Scientist: An aspartate on a strand of the target, a CheW-like domain-containing protein from Shewanella, is met by every binding loop of our starting nanobody.

The target is MIKSMLTKVINLEPRYLGLISVDMDLDAERIIIMDRISGSILNNTLRPQSGISKTIVSKNYTTLNNIIVGIVDDNMTYNCKFIDGIQAELVDANTVDISQ

The nanobody starts as EVQLQASGGGLVQAGGSLRLSCAASGRTLSRSTVAWFRQAPGKEREFVTAINRSDGSTSYTDSVKGRFTISRDNAKNTVYLEMNSLKPEDTAVYYCATGEGFGVSAYYQERAYDYWGQGTQVTVSS

The two are predicted to dock like this:
Amino acid sequence: MIKSMLTKVINLEPRYLGLISVDMDLDAERIIIMDRISGSILNNTLRPQSGISKTIVSKNYTTLNNIIVGIVDDNMTYNCKFIDGIQAELVDANTVDISQ
Amino acid sequence: EVQLQASGGGLVQAGGSLRLSCAASGRTLSRSTVAWFRQAPGKEREFVTAINRSDGSTSYTDSVKGRFTISRDNAKNTVYLEMNSLKPEDTAVYYCATGEGFGVSAYYQERAYDYWGQGTQVTVSS
């Protein structure tokens, strides 16, 4: 028992998550990411300065096509666009680059 | 109307090189993520590589990393796939694809792409 607790304190085990990165159109101002089945909002944020939005989700999304990705124009110059059936990329939480 | 034309395929011996081209009309490729997929006989179509619109960063499937290079010539509205050290398992029809309005990091997924070229055959003989 004590050896097991010390191993967990070191925390050398990989921890897996899902990653959704979106290289947003120059005209897109907001990204919305949803669970396709429940309708839950997983992310709703403005376009980052880099133009590449990164969202961490449960690893369960890496084996299912349950994500909807949408871009919208807050200036309302263009219609929104949504793509459904997206699967997240499996990533190691200890090494993933989530910079935007 | 958006049209993609993939070309440059052919028959090549193992260890050889090819350069594929994807030329677009009706859409400026510099505003979109562009990807190459391939489909070997009897297999599902699979992701090969993509070049991102925003910063020009690139991604590669592991089996081609270090051997293939994707690049973009904005003046010609064309994306290239330079394929070196070709192996028989690289034999496939190669497709270029692009997305309307944005690229997605799940760019290894066909659902992220709205427009597809007809494909060009690459055959690598031993």

What surrounds that aspartate?

Colleague: It is the target's D23, numbering each chain sequentially rather than by an antibody scheme. All structures and shifts in binding here come from computation, not measurement. The binder's T33, in CDR1, hydrogen bonds to D23, and N52, R53 and S54 in CDR2 gather around it. CDR3 runs along the target's backbone between S21 and D25 and covers its hydrophobic V22, I71 and I83. Each step is compared with the parent, the best design so far.

Scientist: What happens with Y108W and A112G? Y108 rests on the target's E89 and hydrogen bonds to the backbone there and at A88, while A112 grazes I83.

Colleague: The pair comes out ahead in the prediction and becomes the parent. W108 has no lasting contact with the target, and G112 still grazes I83, so the contacts don't explain the gain.

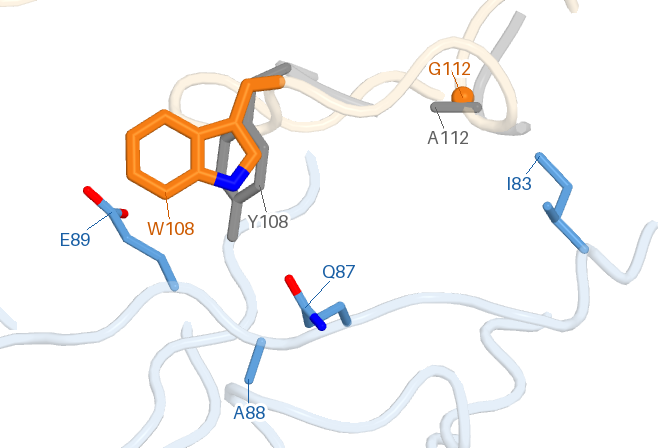
Y108W and A112G near I83, A88 and E89, with old side chains gray, new ones orange and target residues blue. In every panel, a dashed line is a polar contact in that particular model; the description keeps to bonds found in a majority of the models.

Scientist: And N52L with S54R? Both old residues lie against the target's I52; N52 also touches D23, while S54 touches G51 and hydrogen bonds to D23.

Colleague: That variant falls behind in the prediction, so the parent stays. It has no reliable pose. Losing serine's hydrogen bonds may hurt in this arrangement, but neither change is isolated.

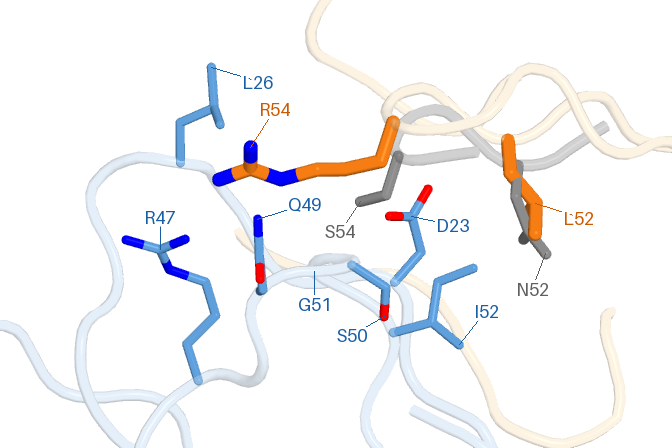
N52L and S54R near the target's D23, S50, G51 and I52.

Scientist: What about S105T and Y107W? S105 hydrogen bonds to the target's S21, and Y107 has no consistent partner.

Colleague: The prediction puts them about level with the parent, and neither is kept. Both new side chains only brush the target around D23. The binder's F102 and A106 gain contact with the target's D25 and I86 respectively, while S54 leaves I52, so gains and losses may cancel.

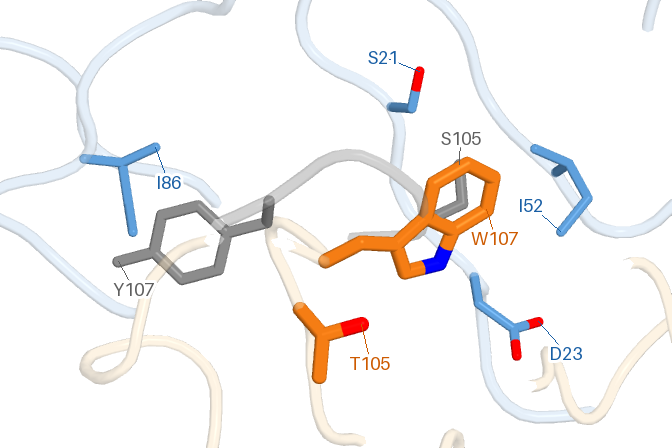
S105T and Y107W beside the target's S21, D23, I52 and I86.

Scientist: Suppose we combine S54L and F102Y. S54 has those bonds to D23, and F102 sits among the target's V22, V69, I71, K81 and I83.

Colleague: This step comes out behind in the prediction and is dropped. Its placement is uncertain. Leucine's side chain cannot hydrogen bond, and tyrosine brings a hydroxyl to a mostly greasy patch; either could be costly.

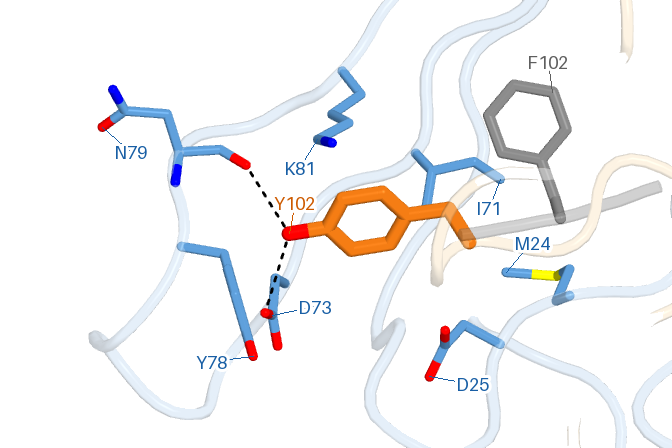
F102Y with the target's M24, D25, I71 and K81.

Scientist: How do N52L, S57D and W108R fare together? N52 touches the target's D23 and I52, S57 skims I52, and W108 holds nothing steadily.

Colleague: They come out ahead in the prediction, and all three carry forward. The pose shifts. L52 lies against the target's D23 and I52, D57 settles on I52, and R108 meets S21 and forms a salt bridge with E89. The binder's S54 loses its backbone hydrogen bond to D23. Pairing opposite charges and placing leucine beside isoleucine both plausibly help, though the credit is shared.

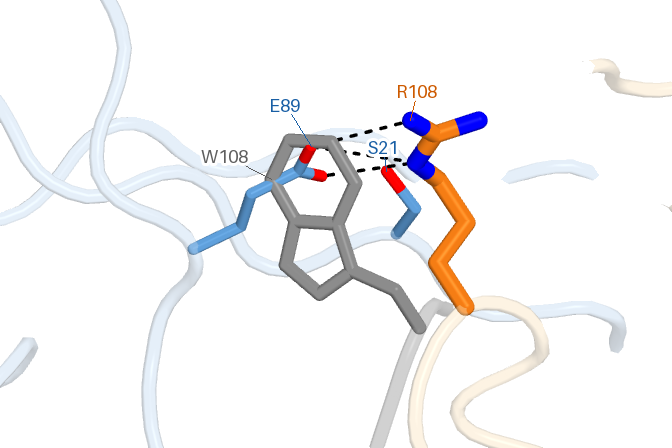
W108R near the target's S21 and E89, with the old binder laid onto the new pose.

Scientist: Then G101P and R111N? G101 just reaches the target's D25, while R111 lies over G85 and I86 and hydrogen bonds to the backbone of D84.

Colleague: The prediction places this pair ahead, making it the parent. N111 hydrogen bonds to the target's G85 backbone, and P101 has no stable contact. Some packing is lost, including the binder's F102 against I71. Proline might steady the loop, but the contacts alone don't account for the result.

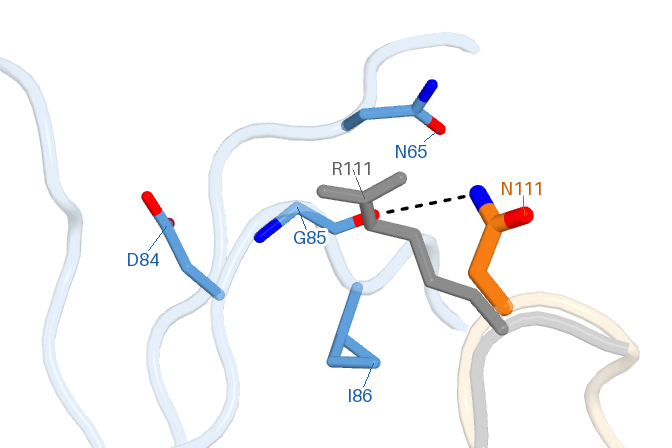
R111N beside the target's D84, G85 and I86.

Scientist: What if L52N and N111R restore the starting residues? L52 now covers the target's D23 and I52, and N111 has that bond to G85.

Colleague: The variant lands far behind in the prediction, with no dependable pose, so L52 and N111 stay. The original residues may no longer suit the shifted interface, though their effects can't be separated.

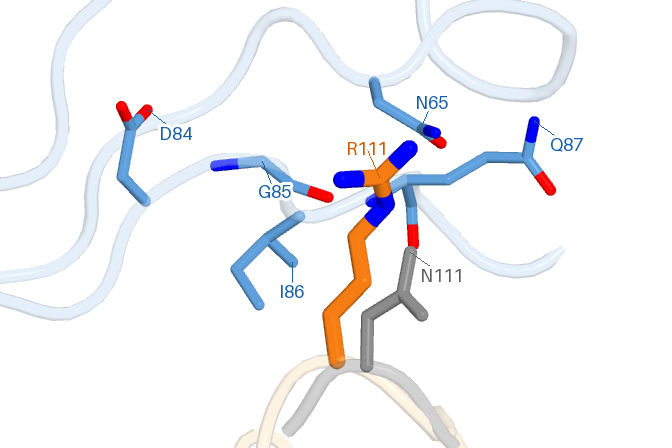
N111R near the target's D84, G85 and I86, with the variant laid onto the earlier design's pose.

Scientist: And the reversions D57S and R108Y? D57 leans on the target's I52, while R108 touches S21 and pairs with E89.

Colleague: They come out far behind in the prediction, and the parent stands. S57 lets go of the target. Y108 still touches S21 and E89 and hydrogen bonds to the backbone of L19 and Q87, but the salt bridge is gone, as is the binder's Y107 backbone bond to S21. The new hydrogen bonds apparently don't make up for those losses.

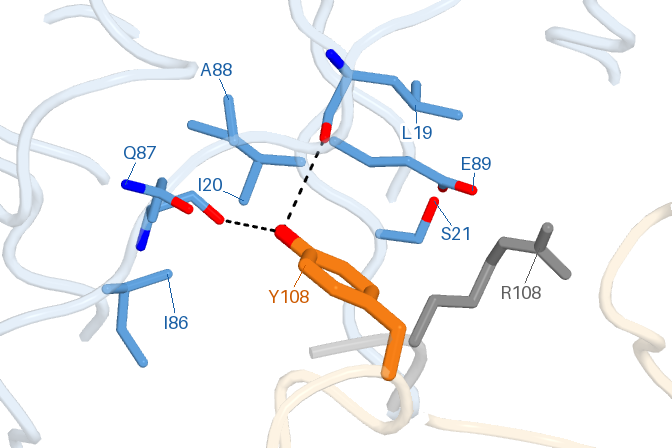
R108Y among the target's L19, S21, Q87 and E89.

Scientist: What of R53F with R108Y? These arginines form salt bridges with the target's D23 and E89, respectively.

Colleague: That pair trails far behind in the prediction and is set aside. No trustworthy pose emerges. Neither aromatic ring supplies a positive charge for those acidic residues, which is a likely cause.

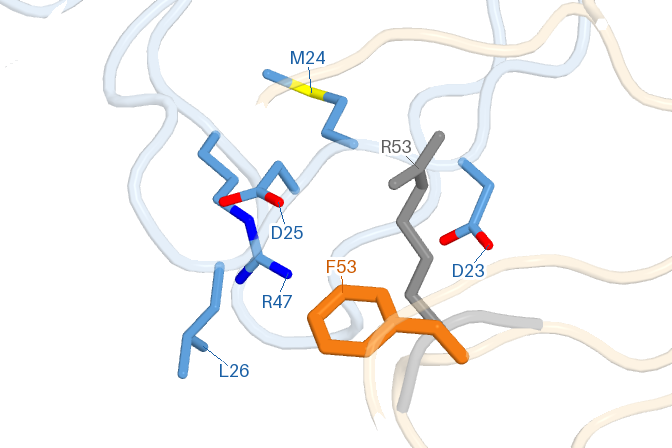
R53F near the target's D23, M24, D25 and R47.

Scientist: Consider L52R and E100Q. L52 sits against the target's D23 and I52, and E100 has no regular contact.

Colleague: The prediction leaves this variant far behind, so neither change is kept. Its pose is unresolved. Arginine might seem a good partner for D23, but it may fit poorly beside the hydrophobic I52, and removing the charge at binder position 100 could also matter.

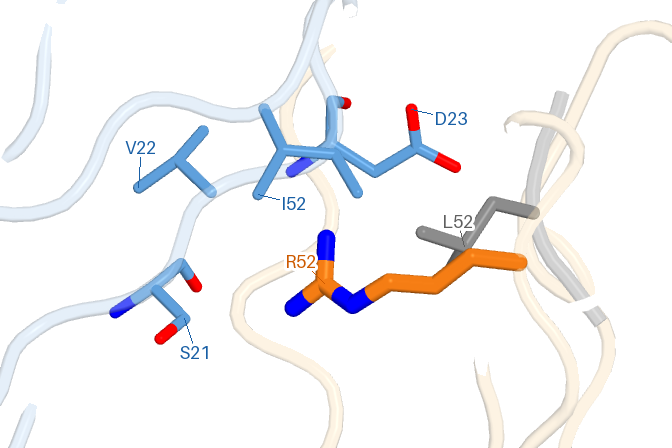
L52R beside the target's S21, V22, D23 and I52.

Scientist: How about S54R and E100D? S54 now only brushes the target's S50, and E100 remains unengaged.

Colleague: Together they come out ahead in the prediction and form the new parent. R54 rests on the target's S50, and D100 makes a salt bridge with K81. The binder's R53 gains contact with M24 and D25, and its V104 with V69. The shorter acid may position its charge better. S54R belonged to a losing pair earlier, but then it displaced a serine bonded to D23, so context may matter.

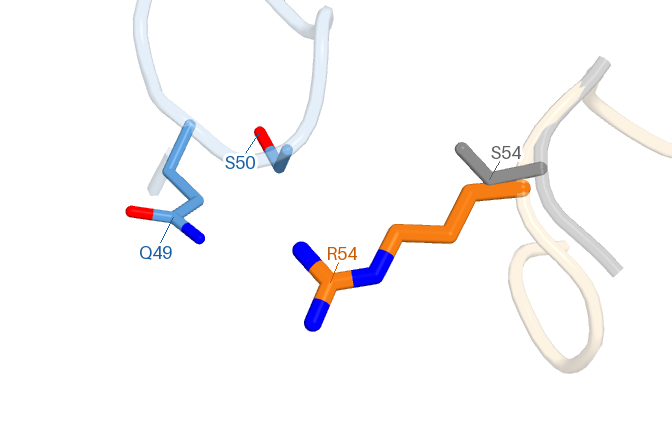
S54R next to the target's Q49 and S50.

Scientist: What do L29I and S32A do? Neither of these CDR1 residues keeps contact with the target.

Colleague: They come out roughly even in the prediction, and the parent is unchanged. The new residues don't engage the target either, which probably explains why so little moves.

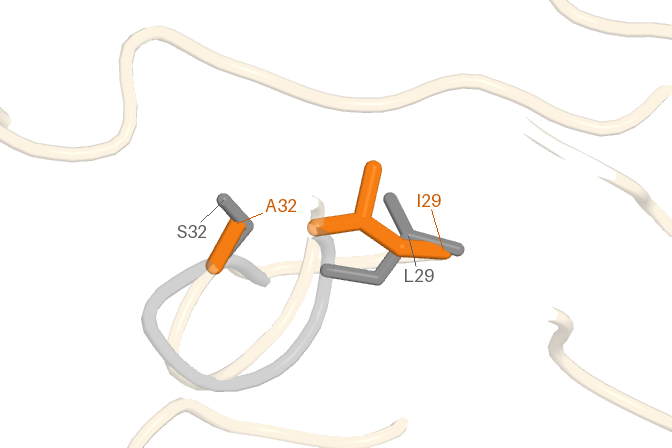
L29I and S32A, with no target residue close enough to be drawn.

Scientist: Take R53E, Y107K and N111S. R53 pairs with the target's D23, and N111 bonds to G85. Y107 shares a backbone hydrogen bond with the target's S21 and also lies across V22, D23 and I52.

Colleague: This step ends up far behind in the prediction and is discarded. The binder can't be placed reliably. Glutamate would face the like charge of D23, lysine lacks tyrosine's broad ring, and serine may not reach G85. Any of these could contribute.

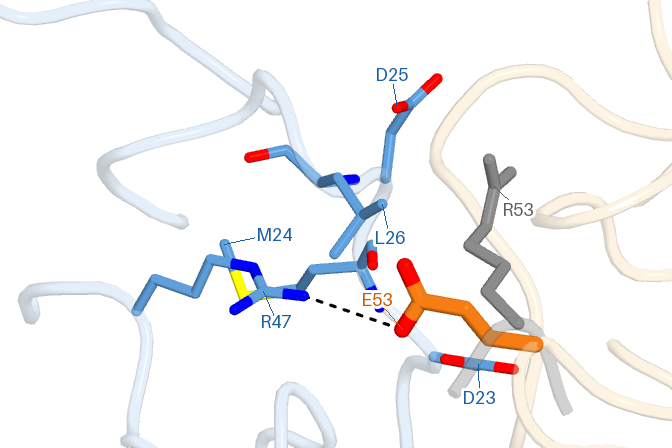
R53E near the target's D23, M24, D25 and R47.

Scientist: And S105T with G112E? S105 bonds backbone to backbone with the target's D23, and G112 lightly touches I83 and I86.

Colleague: In the prediction they fall far behind the parent, which stays. T105 keeps the backbone bond, and E112 presses on the target's I86, but the binder's N111 loses its bond to G85 and T33 its packing on D23. I suspect the charged side chain against a hydrophobic surface, since S105T appeared earlier in a level result, though with another parent and partner.

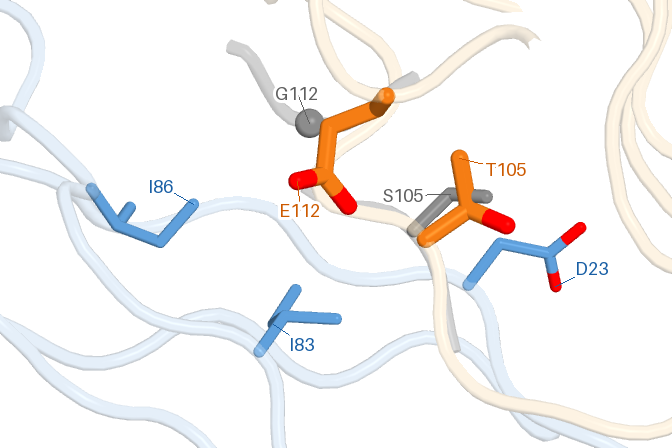
S105T and G112E with the target's D23, I83 and I86.

Scientist: What follows from R53A and R54S? R53 spans the target's D23, M24 and D25, and R54 lies on S50.

Colleague: The pair comes out behind in the prediction, so both arginines remain. A53 keeps a backbone hydrogen bond to the target's D23 but loses the salt bridge and packing, while S54 bonds to the backbone of S50. The binder's D100 also parts from K81. The lost charge pairs are a plausible reason.

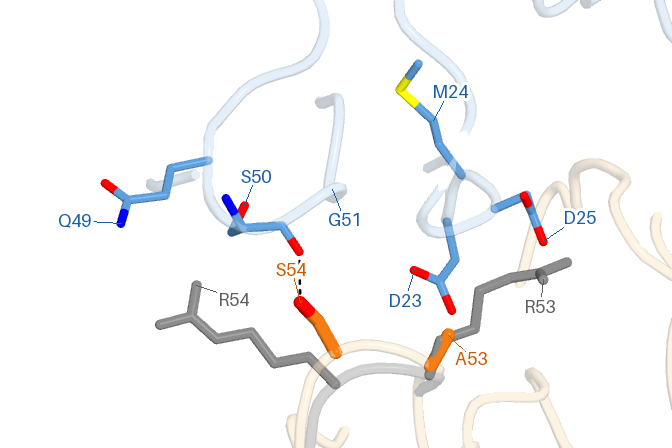
R53A and R54S near the target's D23, M24, D25 and S50.

Scientist: And A106I with R108G? A106 touches the target's I86, while R108 meets S21 and pairs with E89.

Colleague: The prediction has them far behind, without a settled pose, and they are not adopted. Glycine gives up the salt bridge and may loosen the loop, while isoleucine may crowd I86.

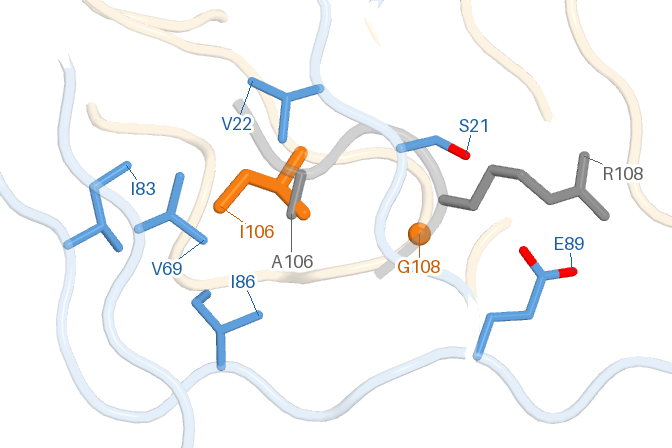
A106I and R108G with the target's S21, V22, I86 and E89.

Scientist: Which design is best overall?

Colleague: The one carrying N52L, S54R, S57D, E100D, G101P, Y108R, R111N and A112G. It comes out far ahead of the start in the prediction, with a confidently modelled interface.

Its sequence is EVQLQASGGGLVQAGGSLRLSCAASGRTLSRSTVAWFRQAPGKEREFVTAILRRDGDTSYTDSVKGRFTISRDNAKNTVYLEMNSLKPEDTAVYYCATGDPFGVSAYRQENGYDYWGQGTQVTVSS

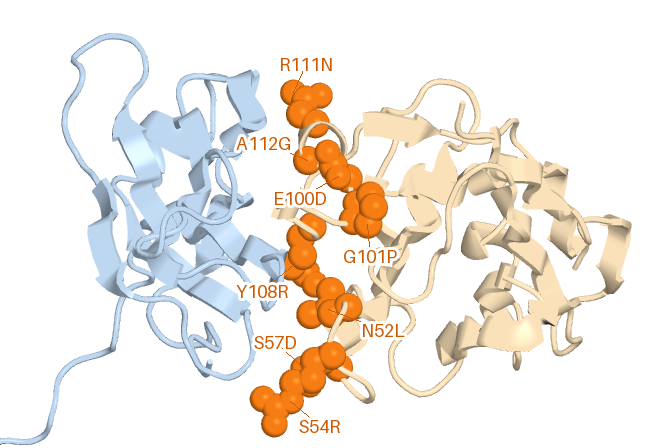
The whole final complex, with the target pale blue, the binder pale orange and side chains that differ from the start as orange spheres.

Scientist: So what does this target want from a binder?

Colleague: The predictions favor a CDR3 that follows the target's backbone, with binder G103, S105 and Y107 hydrogen bonding to target D25, D23 and S21. They also favor nonpolar cover: binder V104 on the target's patch around V22, V69, I71 and I83, a small A106 on I86, and L52 and the Y107 ring on I52, with binder D57 alongside.

Around that core, they favor matched charges: binder R53 with target D23, R108 with E89, and D100 with K81. The binder's T33 and N111 add hydrogen bonds to D23 and G85, and its R54 rests on S50.

Because the changes came in groups, each preference is an inference. Still, the predictions argue against giving up the arginines at binder positions 53 and 108, replacing L52 with a polar or charged residue in this pose, or putting an acid at binder position 112 against the target's I86.